Biochemist: An isoleucine on a target helix, touched by two of the binder's helices at once, marks this site. The target is transcription elongation factor 1 homolog from Basidiomycota, and the design is a 64-residue minibinder.

The target sequence is: MGKRKKSTRTPGAGRKKMPPLDTVFTCLFCHHERAVSCKIDDKARIGYLSCKICGQNFSADTDTLSQPIDVYSQWIDACEDVADNY

The starting binder is: SPMANMMIEAFIRVLNRLLKYLGSPEARERIQVVARKMRRLVDKLPASPEVKREFYRVVDEILQ

The predicted pose of the binder on its target:
């Protein structure tokens, strides 16, 4: 791929443009791939996710730097906390 | 446990899809958080050693 084709700068920095991070993940309960959609309501400062297959859902407080994948991370923590108490 | 094995196999698939983002510093940091949290849960699950071994191999790749 020629960075020299139309660029006024040599693009030989070696960096590739990456797609945005996924916001859809595998459900922790039913294990279906891309079944869980993670979203953030910026106004309410709440992140939430729901599984379109088994109906599991989760919500947690978020901050201004939070991204949808962070809600999935919080869900994993919540599942670990339940395991710890049983 | 079959259910524990299934959960860990699902984790492996999530992490494998995320590997392509490791070249982005911001994404890498978030993915490493996910991987570490998954590892804490997997440590507690009654799953087969073979499934856990594969999971730990993927996590090690991410955390390096």
């Amino acid at each position: 791929m020629g960075k020299r084709k139309k660029s006024t700068r040599t693009p030989g920095a070696g960096r590739k443009k990456m797609p945005p991070l996924d916001t859809v993940f595998t459900c922790l309960f039913c294990h279906h791939e891309r079944a869980v959609s993670c979203k953030i309501d910026d106004k309410a400062r709440i992140g939430y996710l729901s599984c379109k297959i088994c109906g599991q859902n989760f919500s947690a407080d978020t901050d201004t730097l939070s991204q949808p994948i962070d809600v999935y991370s919080q869900w994993i923590d919540a599942c670990e906390d339940v395991a710890d108490n049983y | 446990s079959p259910m524990a094995n299934m959960m860990i196999e699902a984790f492996i698939r999530v992490l494998n899809r995320l590997l392509k983002y490791l070249g982005s510093p911001e994404a890498r940091e978030r993915i490493q958080v996910v991987a570490r949290k998954m590892r804490r849960l997997v440590d507690k699950l009654p799953a087969s050693p073979e499934v856990k071994r594969e999971f730990y191999r993927v996590v090690d790749e991410i955390l390096q």

How do we compare its variants?

Structural biologist: Each effect reflects how a predicted interface scores, so structures and outcomes are both computed, not measured. Every variant is built on the working design, the best so far, and judged against it.

Biochemist: What does R13K do in the binder's first helix?

Structural biologist: It ranks about the same. Lysine, like arginine, lies against the target's E33 and forms a salt bridge, so either positive side chain seems to serve. A few contacts shift elsewhere, and the working design keeps R13.

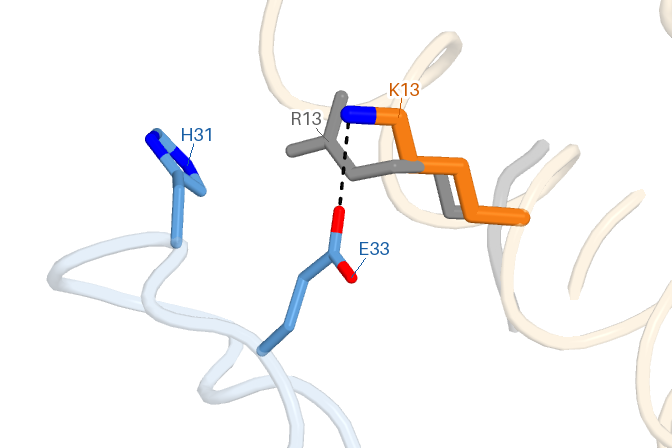
R13K beside target H31 and E33, with the old side chain gray, the new one orange and target residues blue. Only one of the repeated predictions is pictured each time, with dashes for its possible hydrogen bonds; only those that persist from model to model count as bonds in the text.

Biochemist: And R17I in the first helix together with V34T in the second?

Structural biologist: The pair comes out far behind in the prediction. Binder R17 forms a salt bridge with target D22, despite lying near the target's positive R34, while binder V34 rests on target I69, that central isoleucine. The variant cannot be placed reliably on the target. Losing the charge or adding a hydroxyl at a nonpolar contact could each matter, but I cannot separate them.

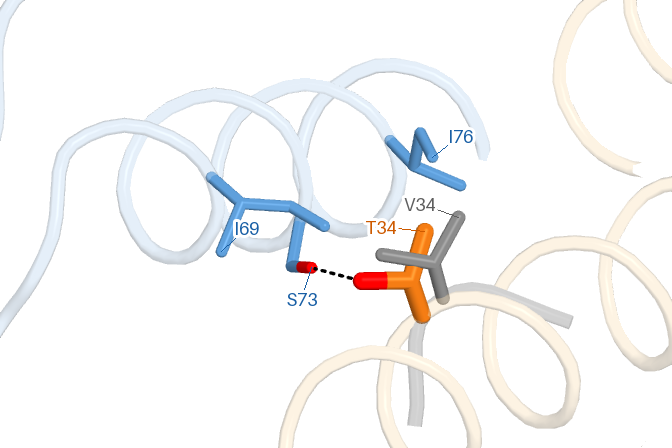
V34T with target I69, S73 and I76.

Biochemist: How does A10V fare in the first helix?

Structural biologist: It ranks lower. Alanine touches target H31, and valine reaches target T26 as well. However, binder V14 loses T26, and binder R17 stops resting against target R34. The branched side chain may disturb how the helix sits along this loop.

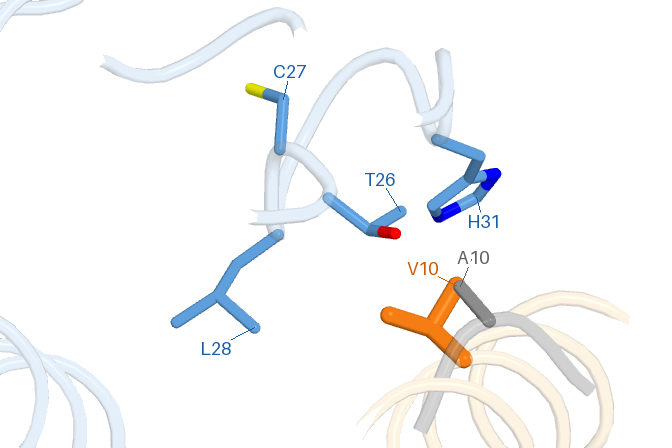
A10V with target T26, C27, L28 and H31.

Biochemist: What about V34S alone?

Structural biologist: The modelled interface deteriorates sharply. Serine gains a hydrogen bond to target S73 but gives up valine's contact with target I69, and binder A10 loses target H31. I infer that a small polar group is a poor substitute for nonpolar packing here.

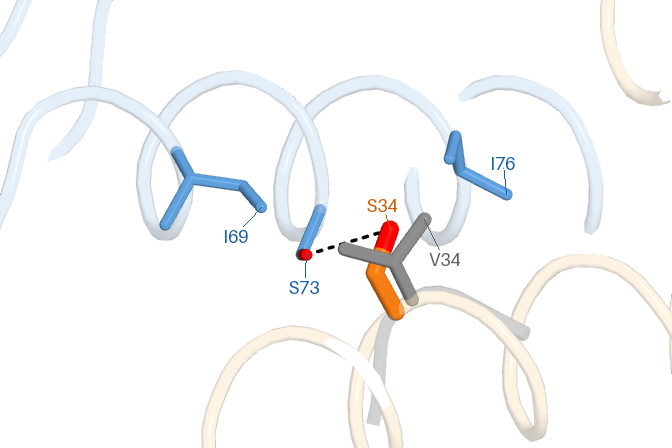
V34S with target I69, S73 and I76.

Biochemist: E29R reverses a charge in the second helix. What happens?

Structural biologist: It ranks higher and enters the working design. The contacts do not explain why: neither side chain touches the target consistently, and binder A10 and R17 lose packing against target H31 and R34, respectively. A more positive binder might suit this acidic site at a distance, but that is conjecture.

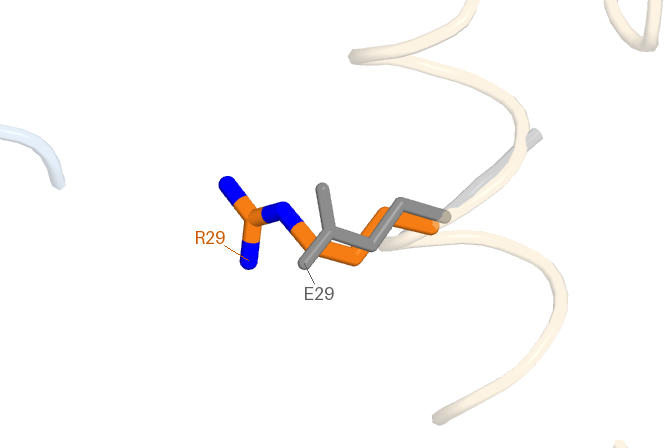
E29R, with no target residue close enough to be drawn.

Biochemist: Suppose M7L in the first helix is combined with R30F in the second?

Structural biologist: That variant is predicted to bind far worse. Binder M7 touches target H31. Binder R30 does much more, forming a hydrogen bond to the target's L65 backbone, a salt bridge to its D70, and packing against its Q67, I69 and D70. Phenylalanine can make neither polar interaction, which makes R30F the likelier cause. Still, the replacements come together, and the variant has no dependable bound arrangement to inspect.

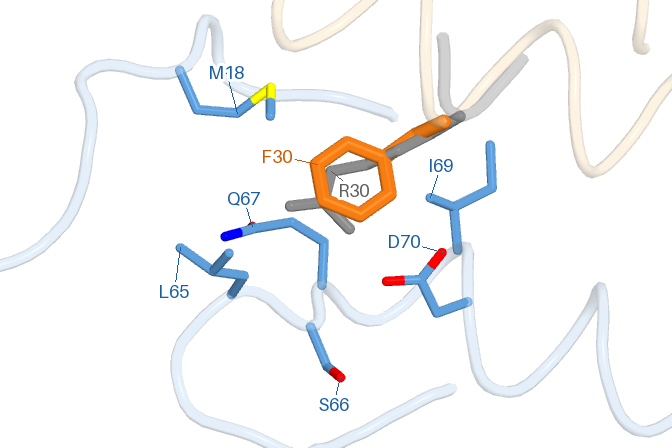
R30F with target M18, L65, S66, Q67, I69 and D70.

Biochemist: What of M3Q, near the binder's amino terminus?

Structural biologist: The ranking is essentially unchanged, and M3 stays. Methionine and glutamine both merely graze target H31, so polarity here probably has little to act on.

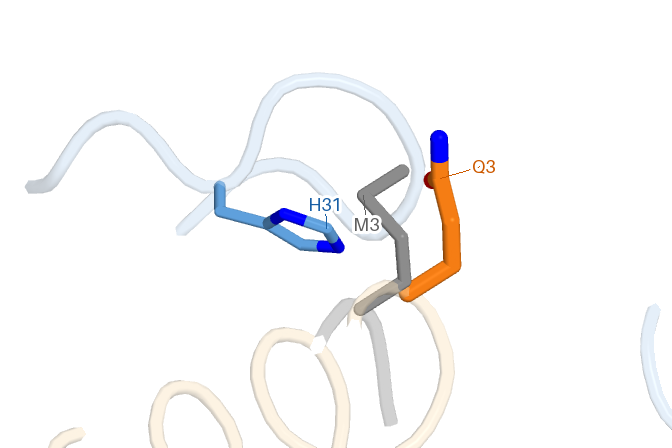
M3Q with target H31.

Biochemist: And K44Y, far along the second helix?

Structural biologist: It is inferior by the score. Lysine lies against target E80 and D84 and forms salt bridges with both, whereas tyrosine finds no lasting partner. Binder A10 regains target H31, but that apparently cannot offset removing a positive charge from this acidic patch.

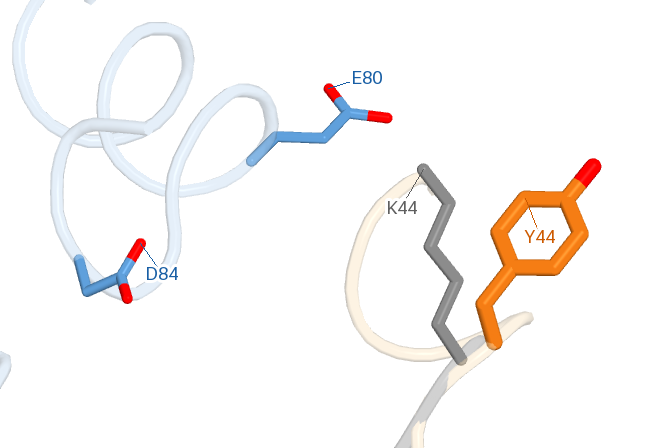
K44Y with target E80 and D84.

Biochemist: Back in the first helix, how does V14H compare?

Structural biologist: It comes out behind. Valine touches target T26. Histidine contacts target F25, T26 and Y72 and forms hydrogen bonds with T26, including its backbone. The second helix changes too: binder V34 and M38 gain target Y72, but M38 loses target I76 and binder K44 loses its packing against target D84. Accommodating the ring may cost more across the interface than it gains locally.

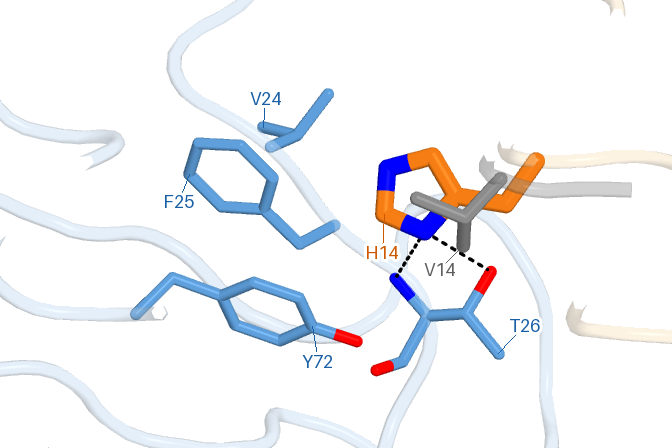
V14H with target V24, F25, T26 and Y72.

Biochemist: What does I31Y do in the second helix?

Structural biologist: It ranks far lower. Isoleucine only brushes target L21 and I69, and tyrosine presses against both. Meanwhile, binder Y21 loses its contact with target L21 and its hydrogen bonds to the target's P20 backbone and D22. The new ring appears to displace a tyrosine that is already well seated.

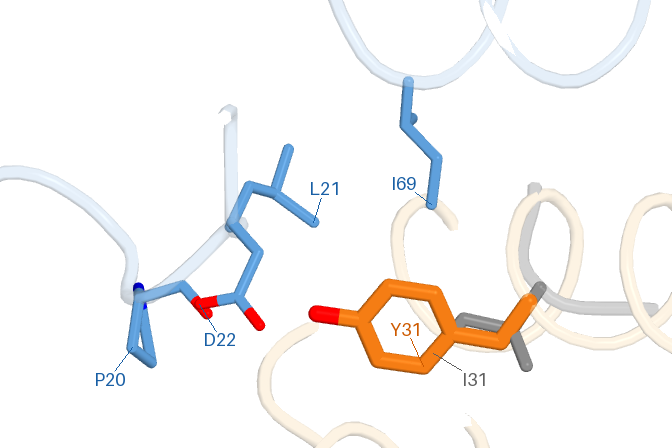
I31Y with target P20, L21, D22 and I69.

Biochemist: And V34L, in the same helix?

Structural biologist: The modelled interface improves, and L34 joins R29 in the working design. Leucine keeps valine's contact with target I69 and extends to target Y72 and S73, while binder V14 gains target F25. A longer nonpolar side chain seems to fill the space against the target helix more fully. That fits the serine result and is compatible with the threonine pair.

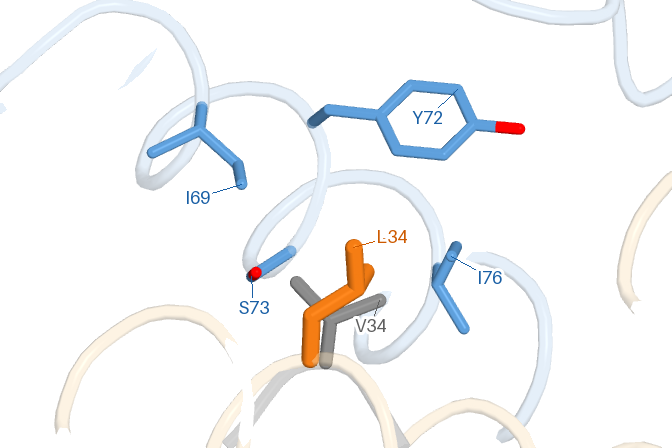
V34L with target I69, Y72, S73 and I76.

Biochemist: How about L18F in the first helix?

Structural biologist: Predicted binding is worse. In the working design, leucine touches target D22. Phenylalanine adds target L21, F25 and I69, but binder Y21 loses its packing against target P20. As with I31Y, extra bulk may unsettle Y21 on the target loop.

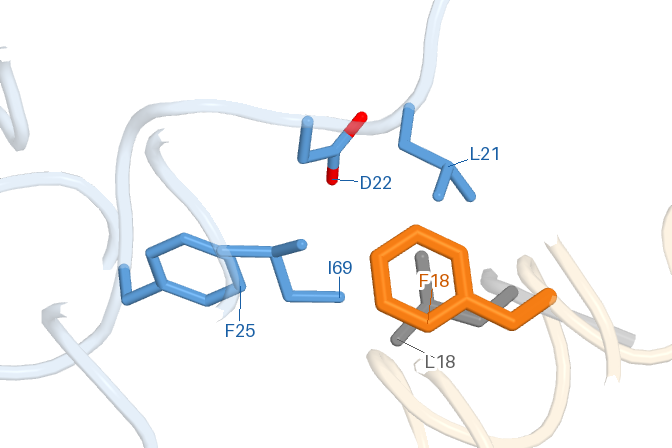
L18F with target L21, D22, F25 and I69.

Biochemist: What happens with F11M in the first helix plus K37R in the second?

Structural biologist: The pair is superior by the score, and both replacements are carried forward. Methionine keeps phenylalanine's contact with target L28. Arginine lies against target S73 and D77 as lysine does, though without the salt bridge to D77. Elsewhere, binder R13 gains a hydrogen bond to the target's H31 backbone, binder V14 gains target T26 and Y72, and binder L18 loses target D22. Flexible methionine might let the first helix settle closer, but neither replacement can be credited alone.

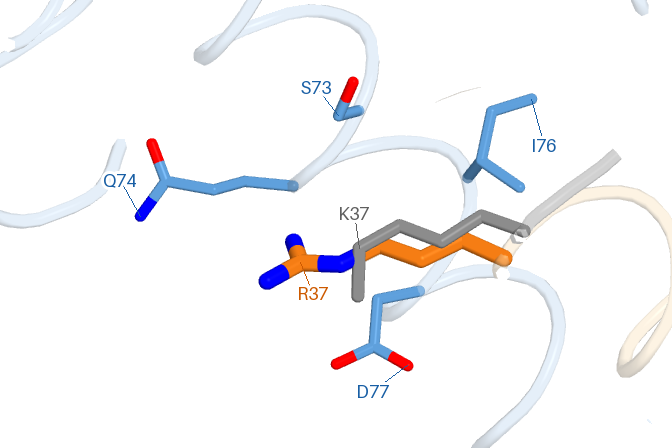
K37R with target S73, Q74, I76 and D77.

Biochemist: Where does R40Q, in the second helix, rank?

Structural biologist: About level, so R40 stays. Glutamine keeps the contact with target E80 but loses arginine's salt bridges to target D77 and E80, while binder R37 trades target S73 for I76. Those bridges seem dispensable, perhaps because binder R37 and K44 still supply positive charge nearby.

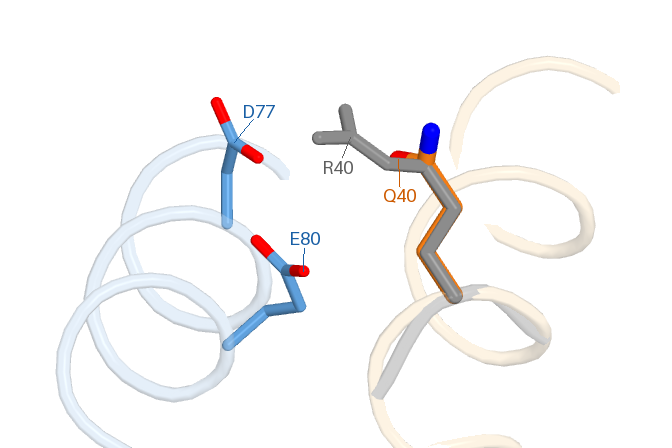
R40Q with target D77 and E80.

Biochemist: And R13L with K44R, one in each of those helices?

Structural biologist: The prediction shows no clear difference, and neither is kept. Leucine touches target E33 but loses arginine's salt bridge to it and the hydrogen bond to the target's H31 backbone. At binder position 44, arginine retains lysine's interactions with target E80 and A83, drops target N85 and adds a salt bridge to target D84. Binder M7 and R37 also gain target Y86 and I76, respectively. A loss and a gain may cancel, or both replacements may be neutral.

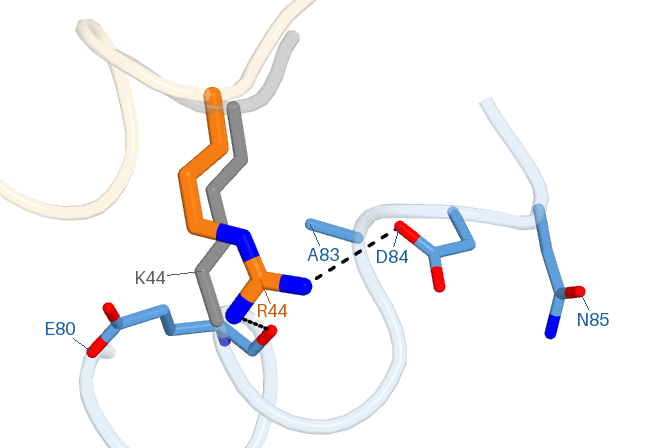
K44R with target E80, A83, D84 and N85.

Biochemist: What does I31V do in the second helix?

Structural biologist: It roughly ties with the working design, which keeps I31. Valine skims target L21 and I69 just as isoleucine does, and binder L18 regains target D22. Taken with I31Y, this suggests that the position tolerates a little trimming but has no room for a large ring.

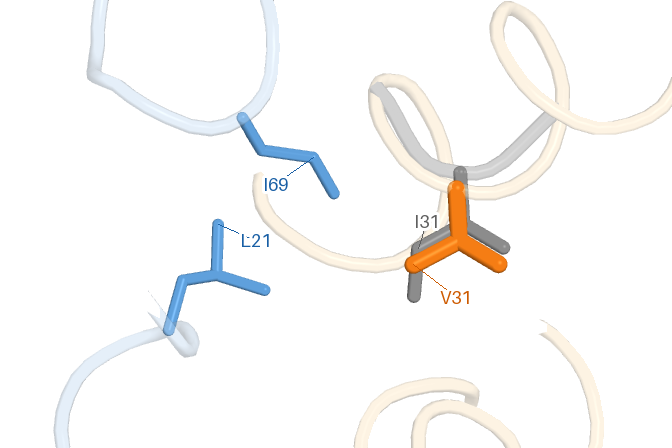
I31V with target L21 and I69.

Biochemist: Which design is best overall?

Structural biologist: The one carrying F11M, E29R, V34L and K37R. It ranks far higher than the start, and its interface is predicted with confidence.

Its sequence is: SPMANMMIEAMIRVLNRLLKYLGSPEARRRIQVLARRMRRLVDKLPASPEVKREFYRVVDEILQ

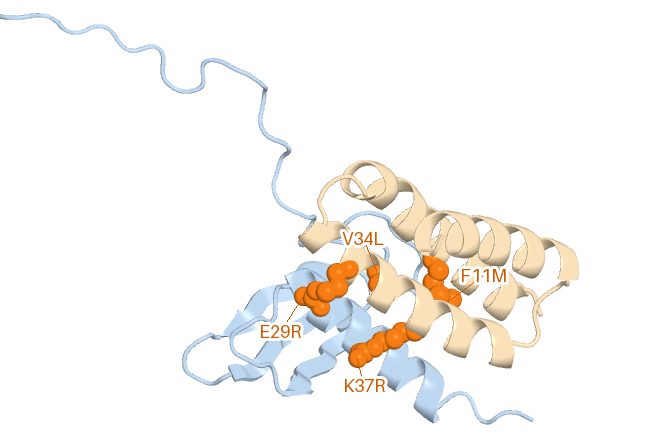
The whole final complex, with the target pale blue, the binder pale orange and the side chains that differ from the start as orange spheres.

Biochemist: So what does this target want from a binder?

Structural biologist: The predictions favor a nonpolar center against the target helix. Leucine is the best residue tried at binder position 34, spanning target I69, Y72 and S73, with binder L18 also on I69 and binder M38 and L41 on target I76. Along the target's loops, the favored design places compact A10 and V14 against target T26, and M7 and M11 against target L28.

Around that center, the predictions favor keeping binder Y21 hydrogen-bonded to target P20 and D22, and probably binder R17 and R30 paired with target D22 and D70, although those arginines are only replaced alongside other residues. Binder position 44 appears to want a positive side chain near target E80 and D84. Arginine is favored over glutamate at binder position 29 without a direct contact, while positions 3, 13 and 40 tolerate some change.

They disfavor small polar residues at binder position 34, extra bulk at 10 and 14, and aromatic rings at 18 and 31. Each of those bulkier side chains gains contacts of its own while other residues lose theirs, so added size seems to pay only where the neighbors can keep their places.